# Mutating a minibinder against a staphylococcal SRPBCC family protein

A tyrosine in one loop of the target, an SRPBCC family protein from Staphylococcus, offered a binder two things: an aromatic ring to lie against and a backbone to pair with. The starting design, a 79-residue minibinder, used both. All structures and changes in binding described here came from a computational model assessing predicted interfaces, and none was measured.

Target sequence: MEWEIVNLDIEFKVNASVEKVFEAWTEPKIFKQWLYTSKKTNKIAQNQFEINGEWEIVDEREGKTYKATGTYMDIVKPYKLMYSFKMPQFSDLEYIITIEFIDLENETQVKFN

Starting design: MTEEEAEKRALELVKKYMKERGEEVKVEGIFILFDSSEQTIWMIPFRLISDLDKIHWGYVSYNKKTEELTVLGILLEPN

The predicted pose of the binder on its target:
């Protein structure tokens, strides 16, 4: 396999304060609209926002149900999230996700790995 | 371009990316990792036809201003 990647690091900038960006990732009323889902689908989200708390997003698309779920491993508001991630309908494997939010004054750099 | 058309193009890009590397794929879905007025990043789970027991993830960035799509990378199922 000539295209294998061991770690995937994604970085992008958002024109919003670090507090707003962090909220978008942690408030279920907000993140259920975009995170791990698709637009214009029926979505349910819950979030025990604490270390060892569970989070879940259920995305229902005409006859199919997609679930993303995990557990928080570290929370440093508003700068860092670390959580496990899986979509059990595809695999029982859990990935460890780290998101860093870097304050650039008028914008936020998001580092996802 | 519509959001639906952009999603279709992202799916086709992952298929093309993998075919150029000698693999036919079965796409399992498409999910948003990030979405703003300027950019969408998608996660695209897929399996290799040569090994359907593992799930892999294609990551595609869509620039809404230029309408440019880029494969950011592929995350392989470990082990």
């Amino acid at each position: 396999m000539e295209w294998e990647i061991v770690n995937l690091d994604i970085e992008f900038k958002v024109n919003a304060s670090v507090e707003k960006v962090f909220e978008a990732w942690t408030e279920p009323k907000i993140f259920k609209q975009w995170l791990y889902t698709s637009k214009k689908t029926n979505k349910i989200a819950q979030n025990q926002f604490e270390i060892n708390g569970e989070w879940e997003i259920v995305d229902e698309r005409e006859g199919k149900t997609y679930k993303a779920t995990g557990t928080y491993m570290d929370i440093v508001k508003p700068y860092k999230l670390m959580y496990s991630f899986k979509m059990p309908q595809f695999s029982d494997l859990e990935y460890i996700i780290t998101i860093e939010f870097i304050d650039l004054e008028n914008e936020t750099q998001v580092k996802f790995n | 371009m519509t959001e639906e058309e952009a999603e279709k193009r992202a799916l086709e890009l992952v298929k093309k990316y993998m075919k150029e590397r000698g693999e036919e794929v079965k796409v399992e879905g498409i999910f948003i990792l990030f979405d703003s007025s300027e950019q969408t990043i998608w996660m695209i789970p897929f399996r290799l036809i040569s090994d359907l027991d593992k799930i892999h993830w294609g990551y595609v960035s869509y620039n809404k201003k230029t309408e440019e799509l880029t494969v950011l990378g592929i995350l392989l199922e470990p082990n």

That tyrosine, Tyr36, met the binder's second strand, which also reached target Phe12, Trp25 and Phe90. Each mutant was built on the running best, initially the starting design, and compared with it. Mutated residues always belong to the binder, and the partners they touch to the target.

## Glutamate 3 to glutamine, glutamate 4 to arginine, glutamate 23 to lysine, methionine 43 to phenylalanine

Glu3 formed a salt bridge with target Lys39, Glu4 had no lasting partner, Glu23 grazed Trp3, and Met43 lay against Tyr36 and Phe85. Predicted binding was about the same. The bridge disappeared, Lys23 settled on Trp3, and Phe43 exchanged Tyr36 for Met87, so gains may have offset losses.

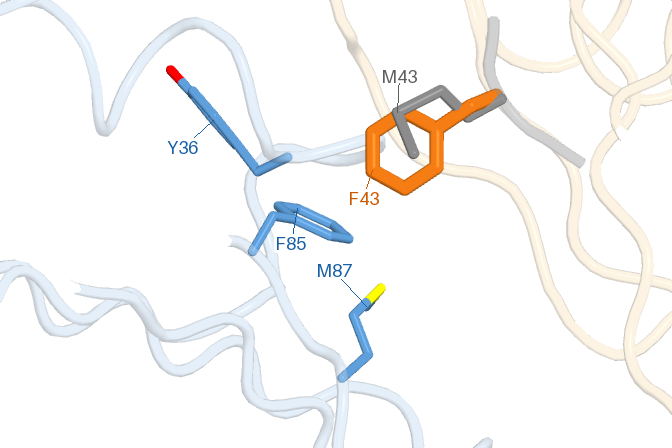
Methionine 43 to phenylalanine near Tyr36, Phe85 and Met87, with the old side chain gray, the new one orange and target residues blue. Only one of the repeated predictions is pictured each time, with dashes for its possible hydrogen bonds; the discussion ignores those that don't recur across predictions.

## Glutamate 7 to aspartate, arginine 21 to histidine, isoleucine 32 to threonine, leucine 72 to aspartate

Glu7 brushed target Ser38, Arg21 rested on Trp3, and Leu72 on Ile10. Ile32 touched Trp34, Ser38 and Lys39 while pairing backbones with Tyr36 and Thr37. The predicted effect was neutral. Asp7 and Asp72 made little or no contact, His21 added a hydrogen bond, and Thr32 kept the pairing, which needs no particular side chain.

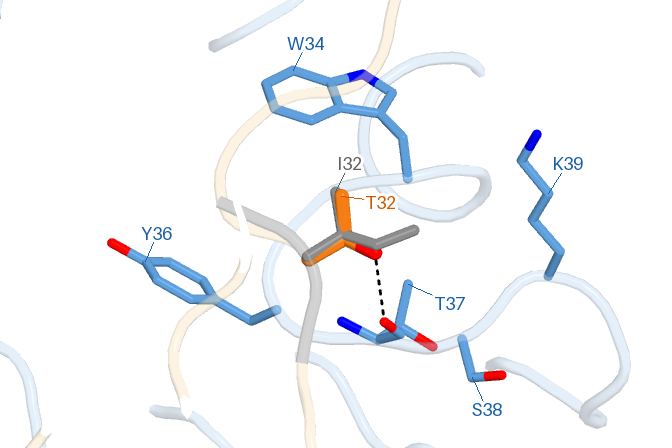
Isoleucine 32 to threonine beside target Trp34, Tyr36, Thr37 and Lys39.

## Glutamate 7 to histidine

Glu7, in the first helix, only just reached target Ser38. Computed binding held level. Histidine was equally peripheral, and the loss of binder Glu3's bridge to target Lys39 had no evident cost.

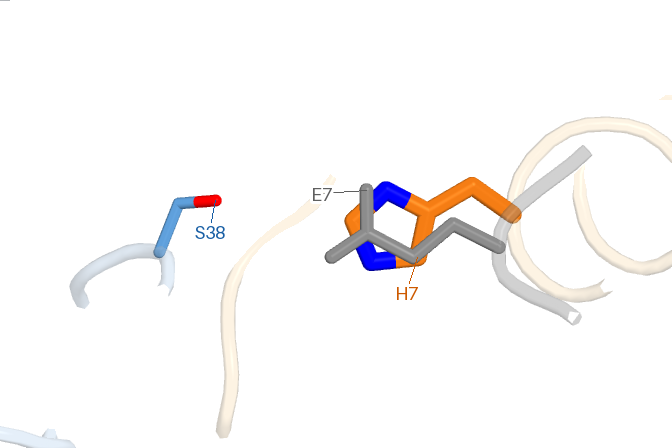
Glutamate 7 to histidine near target Ser38.

## Glutamate 24 to aspartate, glutamate 38 to aspartate, tyrosine 59 to phenylalanine, leucine 76 to arginine

Glu24 was unengaged, Glu38 hydrogen-bonded to target Asn15, Tyr59 covered Leu8 and Ile10, and Leu76 met Trp3. The mutant was neither a better nor a poorer predicted binder. Asp38 lost the hydrogen bond, while Arg76 gained a salt bridge to target Glu4. Phe59 kept both partners, suggesting that the hydroxyl was dispensable.

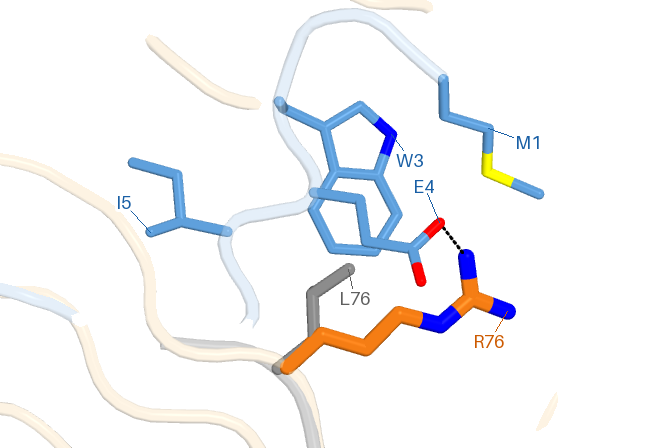
Leucine 76 to arginine beside target Met1, Trp3 and Glu4.

## Arginine 21 to leucine

Arg21 leaned from the first helix onto target Trp3. Predicted binding did not shift. Leucine touched the same ring, so the contact apparently needed no charge.

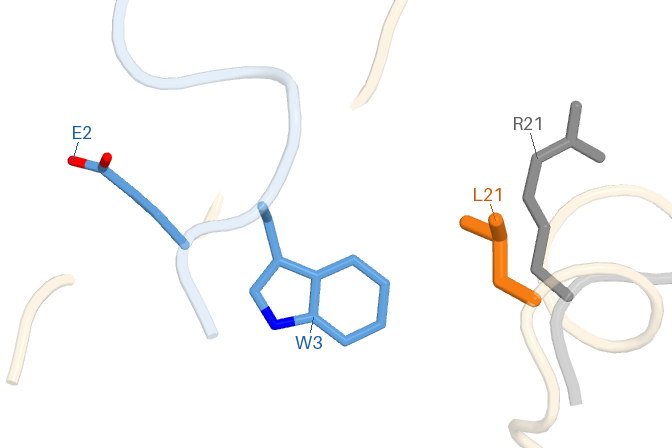
Arginine 21 to leucine near target Glu2 and Trp3.

## Glutamate 4 to aspartate, valine 27 to proline, serine 36 to aspartate, isoleucine 49 to lysine

None of these residues had a steady partner on the target. Computed binding stayed much as it was. Asp4 and Asp36 skimmed target Lys40 and Val14, respectively, and the other two remained outside the interface.

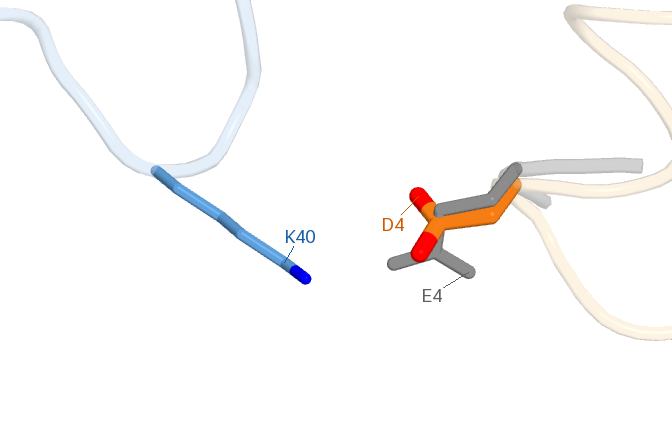
Glutamate 4 to aspartate near target Lys40.

## Glutamate 28 to aspartate, phenylalanine 31 to leucine, phenylalanine 34 to tyrosine, leucine 75 to asparagine

Glu28 touched target Phe90, and Leu75 touched Tyr95. Phe31 sat among Tyr36, Arg61, Tyr66, Met87 and Phe90, and Phe34 among Phe12, Val14 and Trp25. The complex was predicted to be about equally stable. Leu31 gave up Arg61 and Tyr66, and Asn75 left Tyr95. Tyr34 kept all three partners, perhaps preserving enough of the hydrophobic contact.

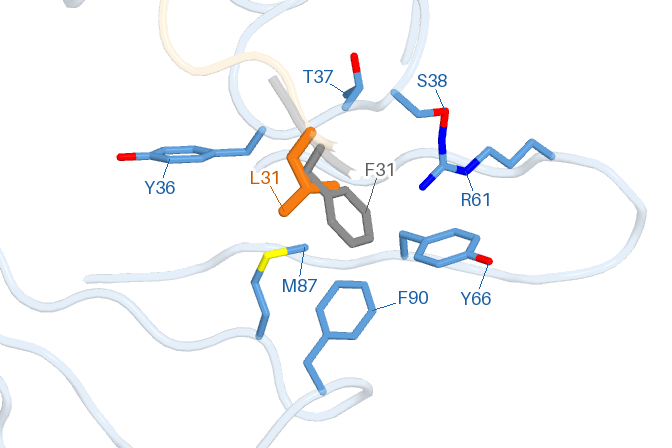
Phenylalanine 31 to leucine among target Tyr36, Arg61, Tyr66, Met87 and Phe90.

## Methionine 18 to glycine, arginine 21 to histidine, isoleucine 30 to threonine, phenylalanine 31 to leucine

Met18 and Arg21 both contacted target Trp3, Ile30 bonded to Arg61 through its backbone, and Phe31 had its five neighbors. There was no appreciable predicted effect. Thr30 retained the bond, but Gly18 nearly lost Trp3 and Leu31 kept only Tyr36 and Met87. The contacts do not explain this tolerance.

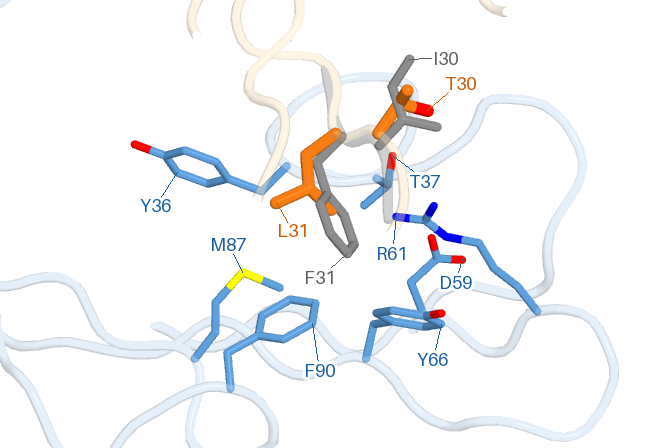
Phenylalanine 31 to leucine and isoleucine 30 to threonine near target Tyr36, Arg61 and Met87.

## Leucine 33 to asparagine, leucine 72 to alanine, leucine 76 to arginine, proline 78 to lysine

Leu33 lay against target Tyr36 and Phe112, Leu72 against Ile10, Leu76 against Trp3, and Pro78 against Leu93. Predicted binding remained comparable. Asn33 lost Tyr36, Ala72 lost Ile10, and Lys78 disengaged. Binder Ile41 now reached Ile10, which may have compensated in part.

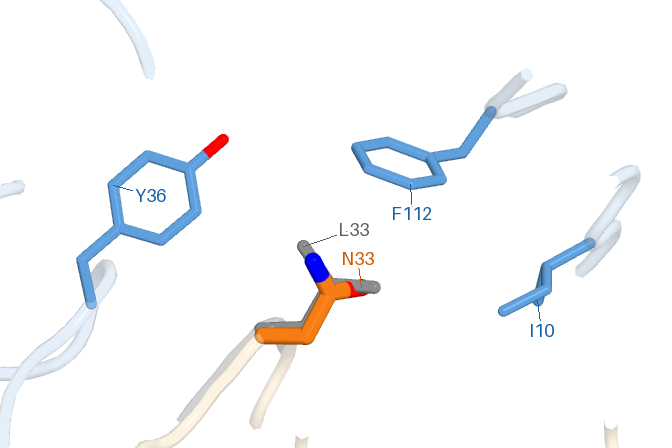
Leucine 33 to asparagine near target Ile10, Tyr36 and Phe112.

## Glutamate 38 to methionine

From a loop, Glu38 hydrogen-bonded to target Asn15. Computed binding went neither up nor down. Methionine merely grazed Asn15, implying that the bond had been worth little, as is common where water competes.

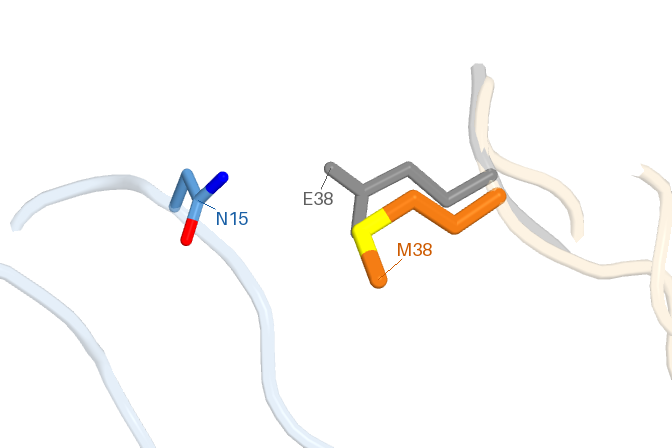
Glutamate 38 to methionine beside target Asn15.

## Isoleucine 74 to methionine

Ile74, in the fifth strand, rested against target Trp3. The predicted effect was negligible. The more flexible methionine left the ring and made only glancing contact with Val6.

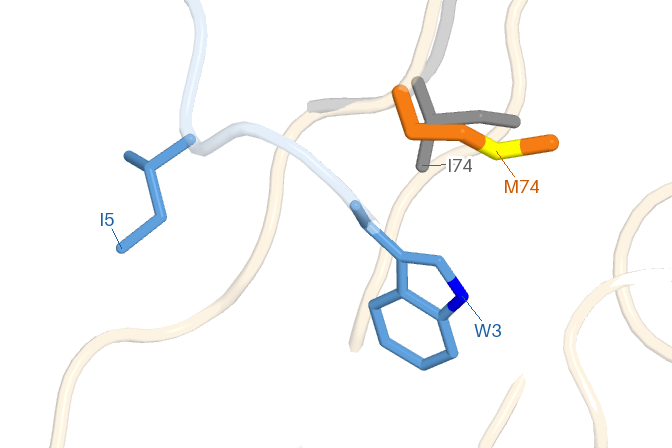
Isoleucine 74 to methionine near target Trp3 and Ile5.

## Isoleucine 74 to valine

This mutation shortened the same Trp3-facing side chain by one carbon. Predicted binding was again essentially unaltered. Valine had no steady partner, so both variants suggested that this contact contributed little.

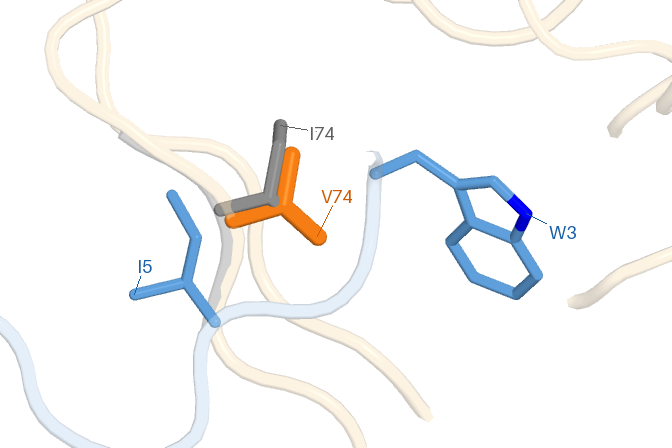
Isoleucine 74 to valine near target Trp3 and Ile5.

## Glycine 73 to glutamine

Gly73, also in the fifth strand, scarcely reached target Leu8. The mutant was a far better predicted binder and became the running best. Gln73 hydrogen-bonded to the backbone of Asn7 and Asp9 and lay along Leu8, Asp9 and Ile10. Elsewhere, binder Phe34 gained target Trp34, and binder Gln39 bonded to the backbone of target Lys13. Glutamine probably filled an empty space while its amide, both donor and acceptor, satisfied exposed backbone groups.

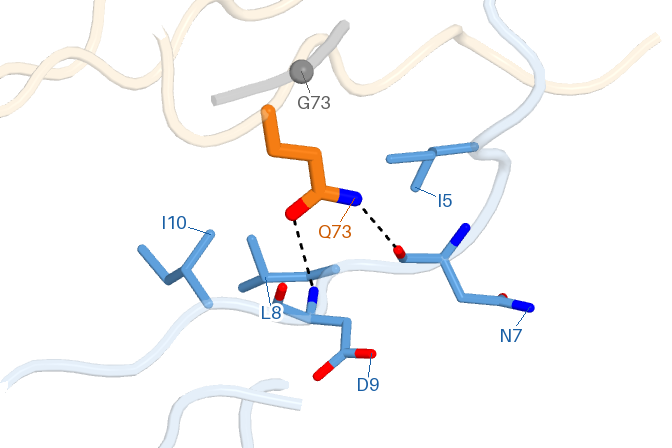
Glycine 73 to glutamine beside target Asn7, Leu8, Asp9 and Ile10.

## Tryptophan 42 to phenylalanine, histidine 56 to aspartate, glutamine 73 to serine, glutamate 77 to glutamine

Trp42 and His56 had no regular target contact, Gln73 held the backbone of Asn7 and Asp9, and Glu77 touched Leu93. Predicted binding was much weaker, and the mutant was discarded. Gln77 added Tyr95, but Ser73 lost every contact. Serine's short reach was the likeliest cause, although the other mutations could have contributed.

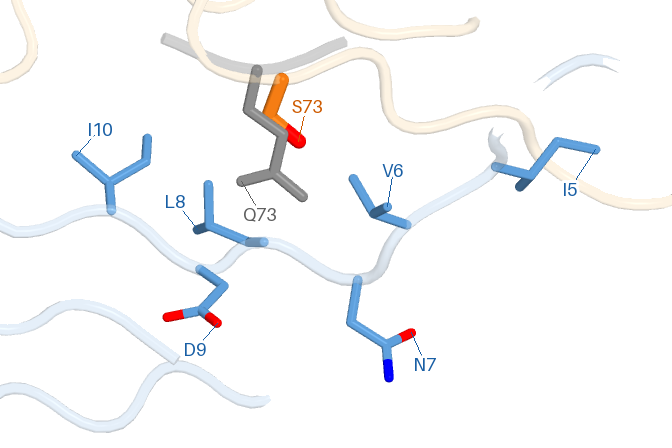
Glutamine 73 to serine beside target Asn7, Leu8, Asp9 and Ile10.

## Glutamate 23 to isoleucine

In the running best, the loop residue Glu23 lay on target Trp3. Computed binding scarcely moved. Isoleucine kept the contact while binder Met18 lost its own, possibly an even exchange.

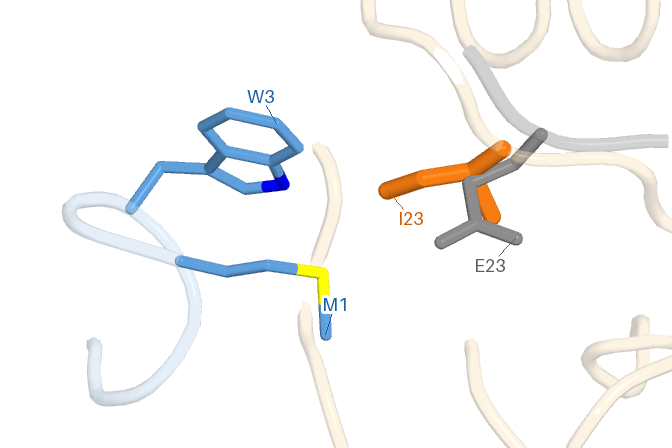
Glutamate 23 to isoleucine near target Met1 and Trp3.

## Glutamate 3 to tyrosine

Glu3 now touched target Lys39 without a salt bridge. The mutation was predicted neither to stabilize nor to destabilize the complex. Tyrosine kept that contact, and a new bridge between binder Glu4 and target Lys40 brought no evident benefit.

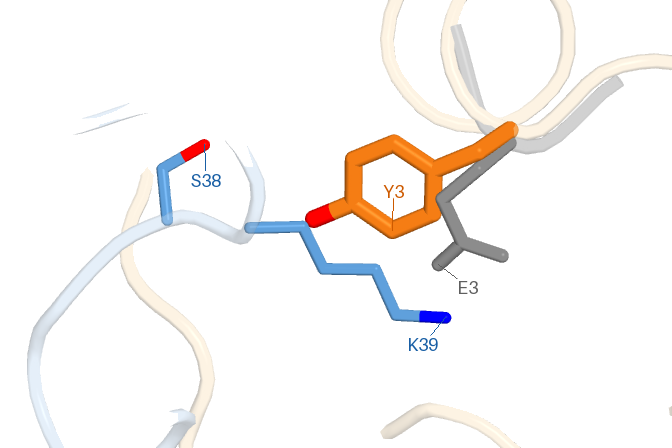
Glutamate 3 to tyrosine near target Ser38 and Lys39.

## Glutamate 23 to tyrosine, leucine 33 to phenylalanine, glutamine 73 to tyrosine, leucine 75 to alanine

Glu23 met target Trp3, Leu33 met Tyr36 and Phe112, and Gln73 made its two backbone bonds. Leu75 spanned Val6, Asn7, Leu8 and Tyr95. Computed binding went down, leaving the running best in place. Tyr23 and Ala75 lost their partners, Phe33 traded Tyr36 for Leu8, and Tyr73 kept the bond to Asn7 but not Asp9. A looser hold on the target's N-terminal segment was a plausible cause, though no mutation was isolated.

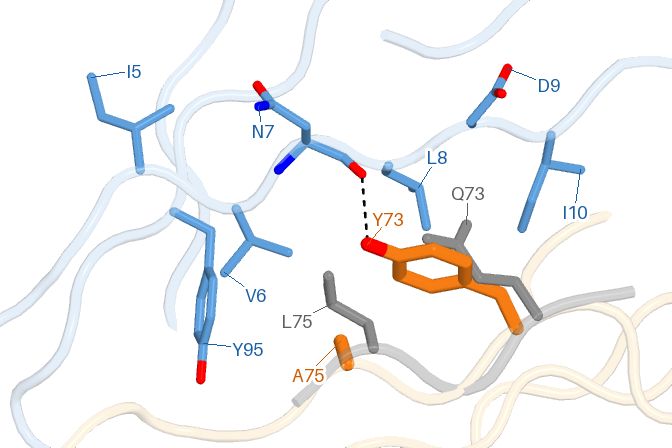
Glutamine 73 to tyrosine and leucine 75 to alanine near target Val6 through Ile10 and Tyr95.

## Isoleucine 32 to glutamate, glutamate 38 to lysine, tryptophan 42 to phenylalanine, leucine 72 to methionine

Ile32 touched target Trp34 and Ser38 and paired with Tyr36 and Thr37. Glu38 by now only brushed Asn15, Trp42 had no partner, and Leu72 met Ile10. The predicted effect was positive, and this mutant became the running best. Glu32 kept the pairing and added a salt bridge to Lys39, while binder Asp35 gained target Trp34. The other three positions kept their previous contacts or lack of them. The added charge pair was thus a reasonable explanation, but it was never tested alone.

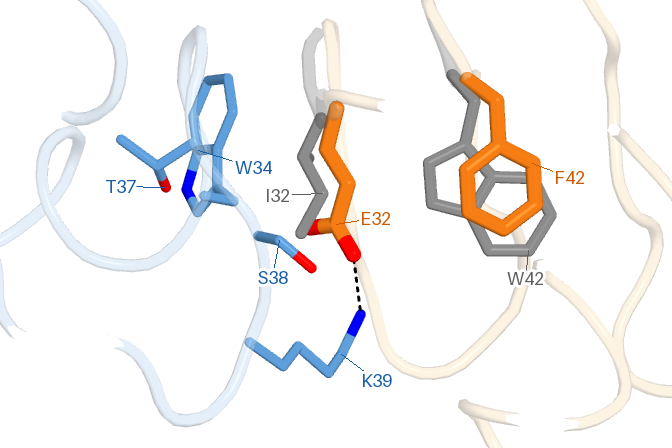
Isoleucine 32 to glutamate and tryptophan 42 to phenylalanine, with target Trp34, Thr37, Ser38 and Lys39.

## The final design and what the target wants

The best design overall combined glycine 73 to glutamine with the last four mutations. Its predicted binding was far stronger than that of the starting design, and its interface was modelled with confidence.

Final design: MTEEEAEKRALELVKKYMKERGEEVKVEGIFELFDSSKQTIFMIPFRLISDLDKIHWGYVSYNKKTEELTVMQILLEPN

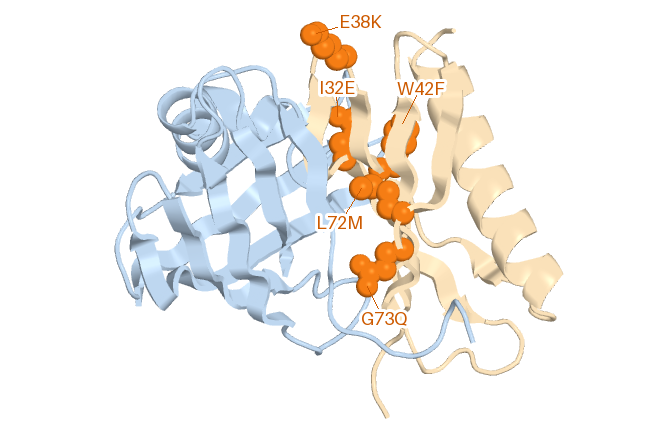
The final complex, with the target pale blue, the binder pale orange and side chains that differ from the start as orange spheres.

Above all, the predictions favored glutamine at binder position 73, long enough to lie along target Leu8 and Ile10 and able to bond to the backbone of both Asn7 and Asp9. They also favored, less certainly, an acid at position 32 facing target Lys39, with its backbone still paired to Tyr36 and Thr37.

Hydrophobic side chains carried much of the remaining interface. Binder position 31, phenylalanine or leucine, lay against target Tyr36 and Met87, and an aromatic ring at 34 met Phe12, Val14 and Trp25. Binder Trp57, never mutated, covered target Phe85 and Met87, while a ring at 59 covered Leu8 and Ile10.

Mutations around target Trp3 and Asn15 generally made little predicted difference. The choices to avoid were glycine at binder position 73 and, on the evidence of combined mutations only, serine or tyrosine there and alanine in place of Leu75.